# Side-chain edits in a nanobody against CutA

The target was the bacterial divalent-cation tolerance protein CutA: MRFTLHAFVMTTQRSSPLLVLTTVAKKSDAASLARRLVSEKLAACVTTLPAAKSCYVWKNKLCSETEFLLVIKTLTRHFPRLEKRLREIHPYECPEILGLPASRVSRTYLAWLRQAID

The starting nanobody, numbered sequentially along its chain, was: QVQLQESGGGLVQAGGSLRLSCAASGRTSSLAAMGWFRQAPGKEREFVAAIILIDDFTKYVDSVKGRFTISRDNSKNTVYLEMNSLKPEDTAVYYCGANDWLSGHRIRAESYDYWGQGTQVTVSS

All structures were computer models, and all effects on binding were predicted from them rather than measured.

Step 1. Carrying valine in place of Phe57 in CDR2, the binder was predicted to bind better than the starting design. The phenyl ring had rested against target Arg87 and Glu88, which the smaller valine only grazed. Elsewhere, binder His105 gave up a backbone hydrogen bond to target Glu93 and settled against target Tyr56 and Glu65. Removing the ring may have let the binder seat differently. This variant became the parent, the design on which further edits were made.

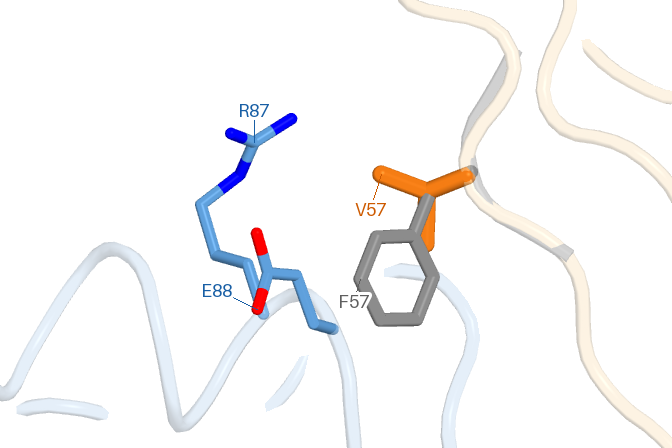
Valine (orange) in place of binder Phe57 (gray), beside target Arg87 and Glu88 (blue). Dashes in these pictures mark polar contacts in a single prediction; the description keeps to bonds found in a majority of the models.

Step 2. The predicted effect of glutamate in place of Ser103, tyrosine in place of Ser111 and valine in place of Asp113, all in CDR3, was severely detrimental. In the parent, the backbone of Ser103 had hydrogen-bonded to target Glu93 and Cys94, Ser111 had lain against target Trp58, and Asp113 had formed a salt bridge with target Lys59. The variant could not be placed reliably. Losing that bridge and setting an acid beside Glu93 were both plausible causes.

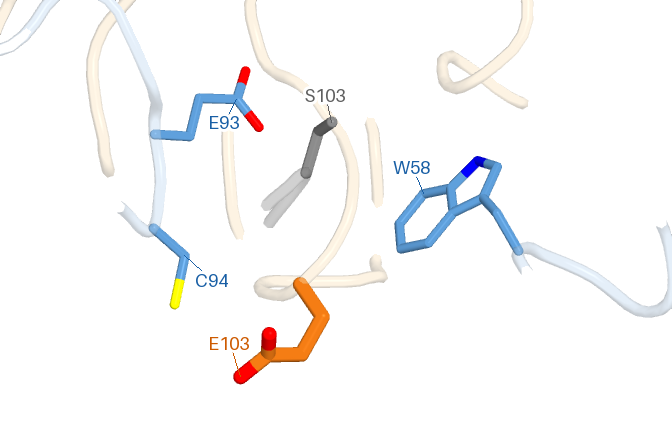
Glutamate in place of binder Ser103, overlaid on the parent's pose with target Trp58, Glu93 and Cys94.

Step 3. Arginine in place of Trp101, tryptophan in place of Ser103 and lysine in place of His105 were together likely a large setback. Trp101 had packed against target Trp58 and Lys59, whereas the arginine found no lasting partner and the new Trp103 took over that surface. Lys105 formed salt bridges with target Glu65 and Glu67, but binder Asn99 lost its hydrogen bond to target Lys59. The cost could not be assigned to any one of these CDR3 edits.

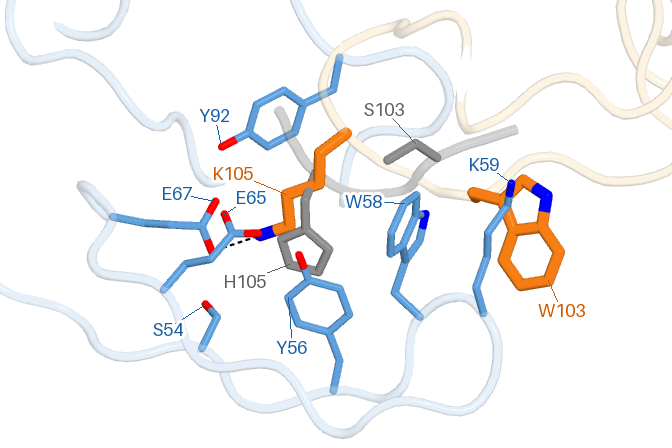
Lysine in place of binder His105 and tryptophan in place of Ser103, with target Trp58, Lys59, Glu65 and Glu67.

Step 4. Tryptophan in place of Arg106 in CDR3 could be called a heavy loser for predicted binding. The arginine had leaned on target Ala25, and no dependable model of the new complex emerged. One modest contact hardly explained so large an effect, although a rigid indole may not have fitted where a flexible, charged chain did.

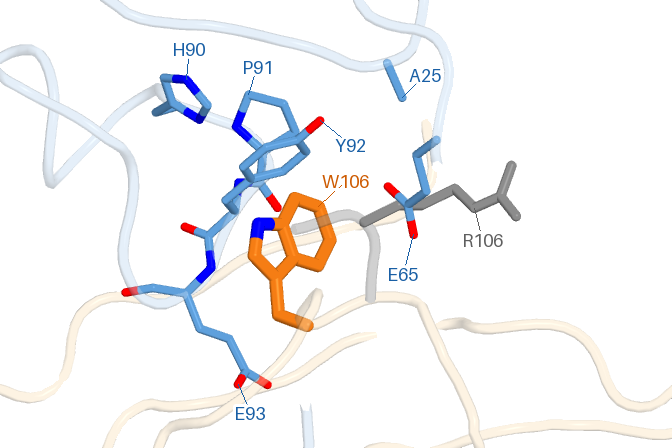
Tryptophan in place of binder Arg106, overlaid on the parent's pose near target Ala25, Pro91 and Tyr92.

Step 5. Phenylalanine in place of Arg108, also in CDR3, likely disfavored complex formation, and strongly. Arg108 had made a salt bridge with target Glu65, which an uncharged ring could not reproduce. The variant's position on the target was left uncertain, so the missing charge pair remained an inferred cause.

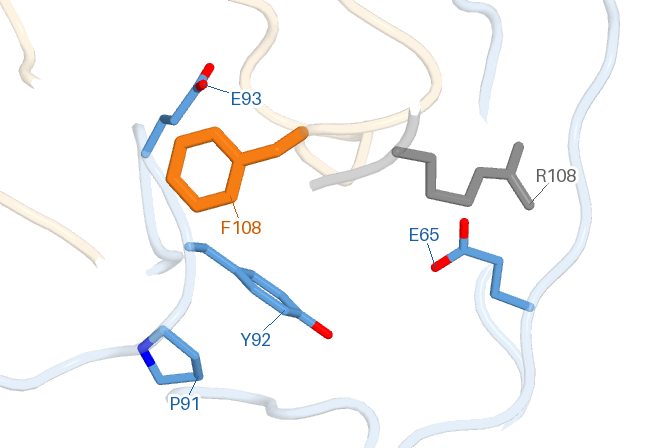
Phenylalanine in place of binder Arg108, overlaid on the parent's pose near target Glu65, Tyr92 and Glu93.

Step 6. With asparagine in place of Ile52 in CDR2, and methionine in place of Gly104 and glutamine in place of Asp113 in CDR3, the binder was predicted to bind worse than the parent. Position 52 largely withdrew from target Glu93. Gln113 still touched target Lys59 but lacked the charge for a salt bridge. Met104 added packing against target Trp58 and Cys94, while binder His105 left target Tyr56. The added contacts apparently did not repay the losses.

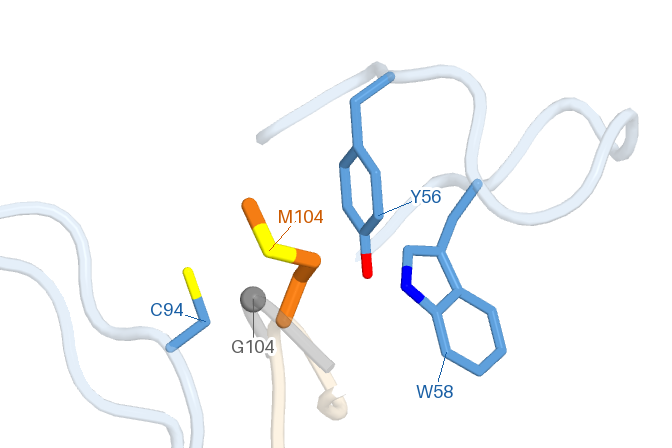
Methionine in place of binder Gly104, with target Tyr56, Trp58 and Cys94.

Step 7. Threonine in place of Ile52, lysine in place of Trp101 and lysine in place of His105 were together likely an improvement. Thr52 only brushed target Glu93, where isoleucine had packed. Lys101 kept the tryptophan's contacts with target Trp58 and Lys59, presumably through its long hydrocarbon stem. Lys105 lay along target Tyr56 and Glu65, as histidine had, and added a salt bridge to target Glu67, while binder Asp100 gained one to target Lys59. A positive charge seemed suited to the two glutamates, but Lys105 had also been present in step 3 and could not be credited alone. All three edits passed into the new parent.

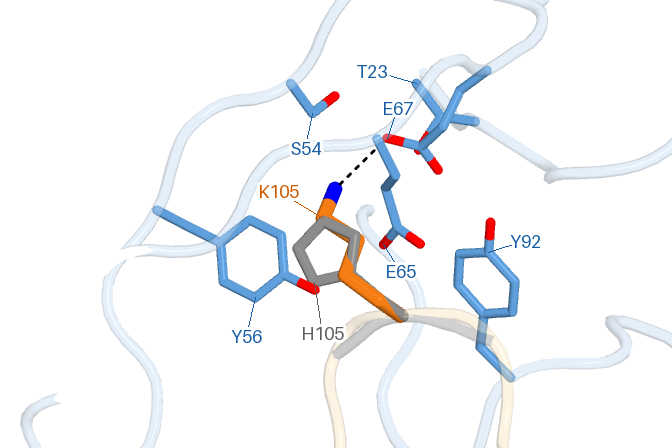
Lysine in place of binder His105, with target Tyr56, Glu65, Glu67 and Tyr92.

Step 8. The computed effect of isoleucine in place of Ala33 in CDR1, with glycine in place of both Ser103 and Ser111, was highly detrimental. Ile33 made fuller contact with target Glu93. Gly103, however, lost the backbone pairing with target Cys94, and Gly111 lost the hydrogen bond and most of the contact with target Trp58. Because glycine frees the backbone, the two substitutions may have loosened CDR3.

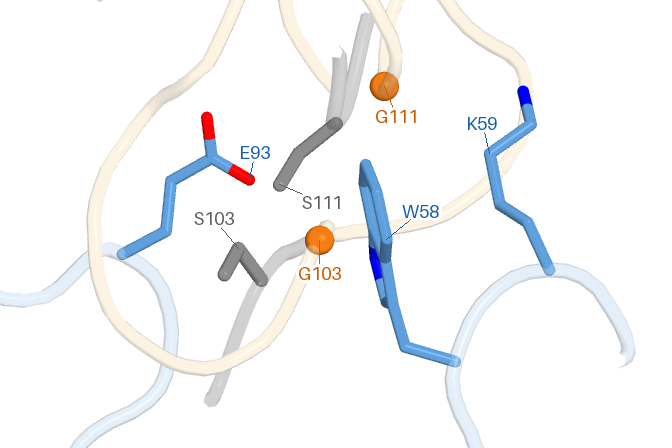
Glycine in place of binder Ser103 and Ser111, with target Trp58, Lys59 and Glu93.

Step 9. Asparagine in place of Ser111 was best called neutral for predicted binding. Like serine, it lay against target Trp58 and hydrogen-bonded to it, suggesting that either small polar residue could serve here. The parent kept its serine.

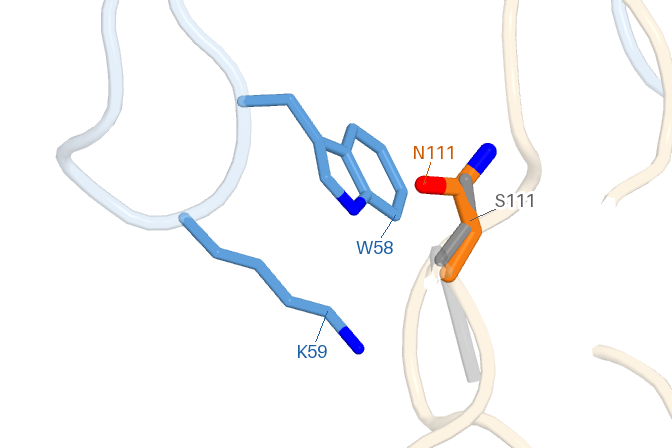
Asparagine in place of binder Ser111, beside target Trp58 and Lys59.

Step 10. Threonine in place of Leu102 in CDR3 likely disfavored complex formation. Both residues packed against target Glu93, but the neighbors changed. Binder Asn99 and Asp100 lost their polar links to target Lys59, and binder Ser103 lost its backbone hydrogen bond to Glu93. Threonine, which branches next to the backbone, may have altered the shape of the loop.

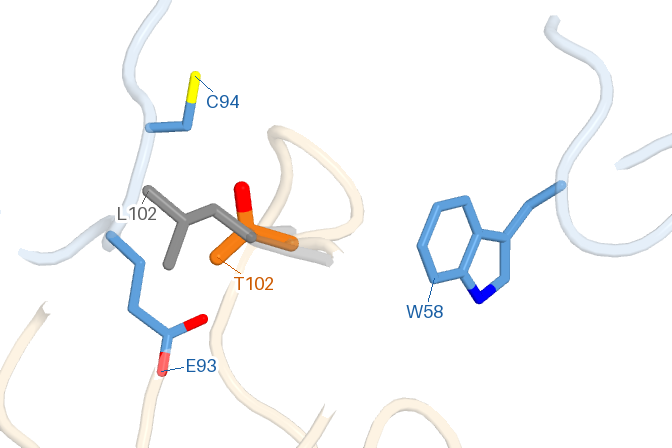
Threonine in place of binder Leu102, with target Trp58, Glu93 and Cys94.

Step 11. Carrying serine in place of Thr58, isoleucine in place of Ser103 and leucine in place of Lys105, the binder was expected to bind far worse than the parent. No trustworthy arrangement of the complex was found. Thr58, in CDR2, had scarcely reached target Glu88, so suspicion fell on the CDR3 edits. Leucine could not keep the salt bridge to target Glu67, and isoleucine may have disturbed the backbone bonds to target Glu93 and Cys94.

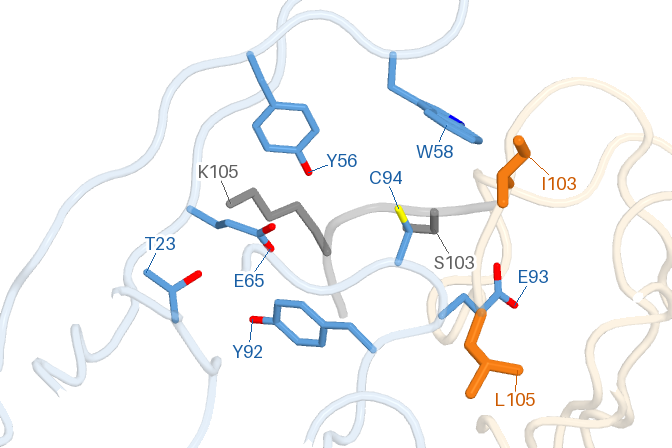
Leucine in place of binder Lys105 and isoleucine in place of Ser103, overlaid on the parent's pose with target Tyr56, Glu65, Glu93 and Cys94.

Step 12. The modelled effect of aspartate in place of Gly104 on binding was strongly detrimental. Glycine had lightly touched target Tyr92 and Cys94, whereas aspartate lay against target Trp58. Binder Lys105 gained backbone hydrogen bonds, but binder Lys59 came away from target His90 and Pro91, and the binder's framework residue Asp62 lost its salt bridge to target Lys26. Accommodating a side chain here may have shifted the binder at the expense of distant contacts.

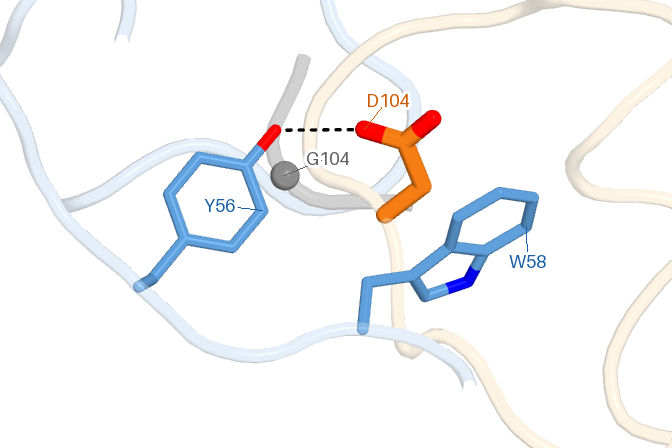
Aspartate in place of binder Gly104, beside target Tyr56 and Trp58.

Step 13. Alanine in place of Val57, arginine in place of Ser103 and phenylalanine in place of Tyr112 were likely a major setback, and gave no convincing docked structure. Val57 had made only glancing contact with target Arg87. In CDR3, Tyr112 had hydrogen-bonded to target Glu93, presumably through the hydroxyl that phenylalanine lacks. Arginine also brought bulk to the point where the binder's backbone had met target Cys94. Either change could have mattered.

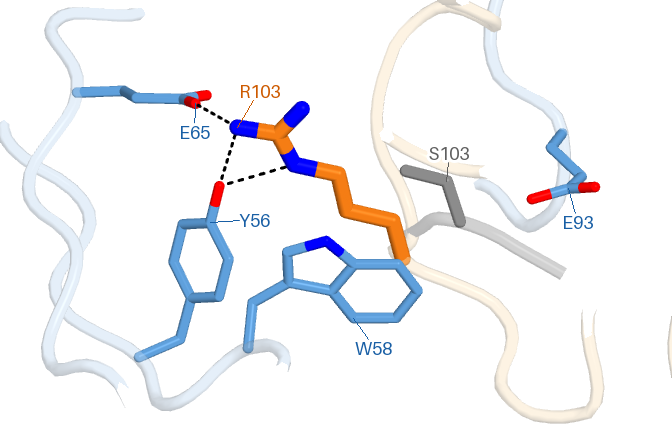
Arginine in place of binder Ser103, with target Tyr56, Trp58, Glu65 and Glu93.

Step 14. Valine in place of Thr58 counted as neutral for predicted binding. The two side chains are similar in shape, and each only skimmed target Glu88, so the hydroxyl seemed to contribute little. The edit was not carried forward.

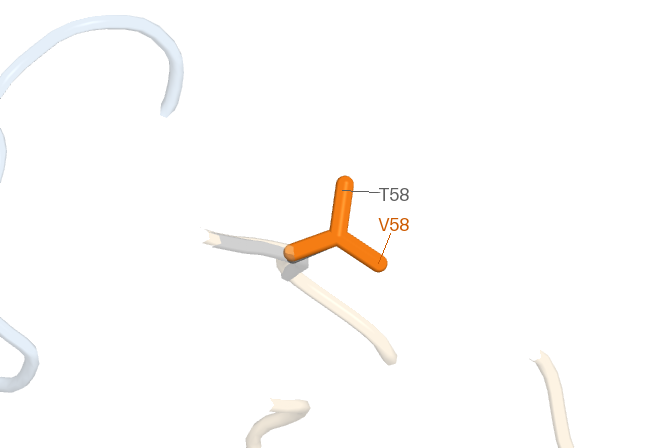
Valine in place of binder Thr58, with no target residue near enough to be drawn.

Step 15. Threonine in place of Asn99, serine in place of Gly104 and glutamate in place of Tyr112 likely disfavored complex formation by a wide margin. The models settled on no clear binding mode. Asn99 and Tyr112 had hydrogen-bonded to target Lys59 and Glu93, respectively. Glutamate may have been repelled by Glu93, and serine again put a side chain at position 104, but these effects could not be separated.

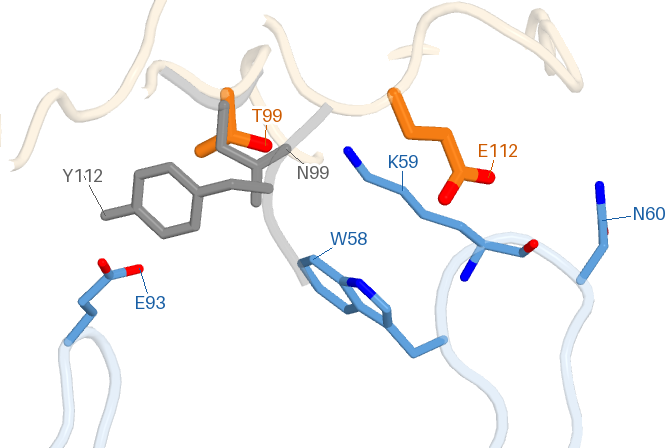
Threonine in place of binder Asn99 and glutamate in place of Tyr112, overlaid on the parent's pose with target Trp58, Lys59 and Glu93.

Step 16. With tyrosine in place of Asp55, tryptophan in place of Arg106 and arginine in place of Tyr112, the binder was predicted to bind far worse than the parent, and its placement was unresolved. The replaced residues had supplied a CDR2 salt bridge to target Arg87, contact with target Ala25 and a hydrogen bond to target Glu93. Trp106 had been damaging by itself in step 4, so little could be concluded about the other two edits.

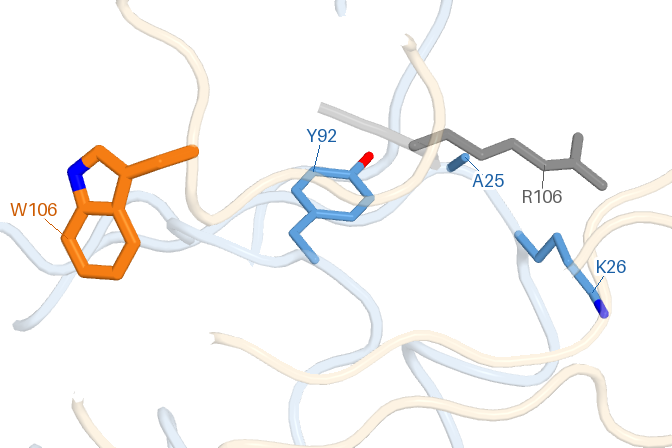
Tryptophan in place of binder Arg106, overlaid on the parent's pose near target Ala25, Lys26 and Tyr92.

The best design was the parent formed in step 7, carrying Thr52, Val57, Lys101 and Lys105. It was predicted to bind better than the starting nanobody, and its interface was modelled with moderate confidence.

Its sequence was: QVQLQESGGGLVQAGGSLRLSCAASGRTSSLAAMGWFRQAPGKEREFVAAITLIDDVTKYVDSVKGRFTISRDNSKNTVYLEMNSLKPEDTAVYYCGANDKLSGKRIRAESYDYWGQGTQVTVSS

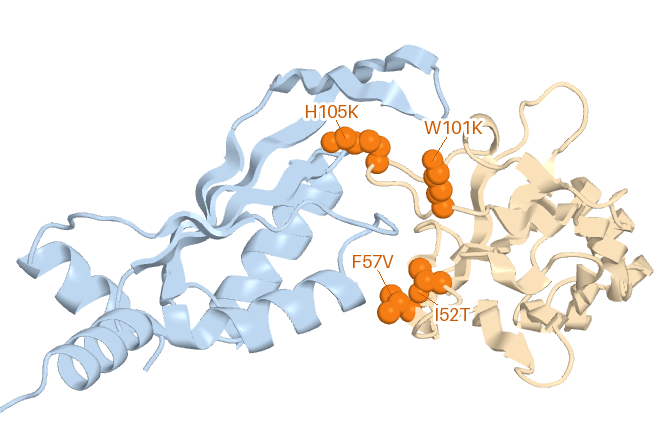
The final complex, with CutA in pale blue, the nanobody in pale orange and the side chains changed from the start as orange spheres.

The predictions favored a binder whose CDR3 carried most of the interface, around target Trp58, Lys59, Glu93 and Cys94. At its center were leucine at binder position 102, a small serine at 103 pairing its backbone with the target's, and glycine at 104. Binder Ile107 and Tyr112 met target Glu93 with packing and a hydrogen bond, and a small polar residue at 111 served against target Trp58.

Around this center, the favored design matched charges. Binder Asp100 and Asp113, aided by the polar Asn99, faced target Lys59, while binder Asp55, Asp62 and Lys105 paired with target Arg87, Lys26 and Glu67, respectively. Valine was preferred to phenylalanine at binder position 57, and position 58 accepted threonine or valine. Thr52, Lys101 and Lys105 were supported only as a set.

The clearest things to avoid, each predicted to weaken binding as a single edit, were threonine at binder position 102, aspartate at 104, tryptophan at 106 and phenylalanine at 108. Every variant that replaced Ser103, Tyr112 or Asp113 also fared poorly, though always alongside other edits, so the predictions more tentatively favored keeping those three.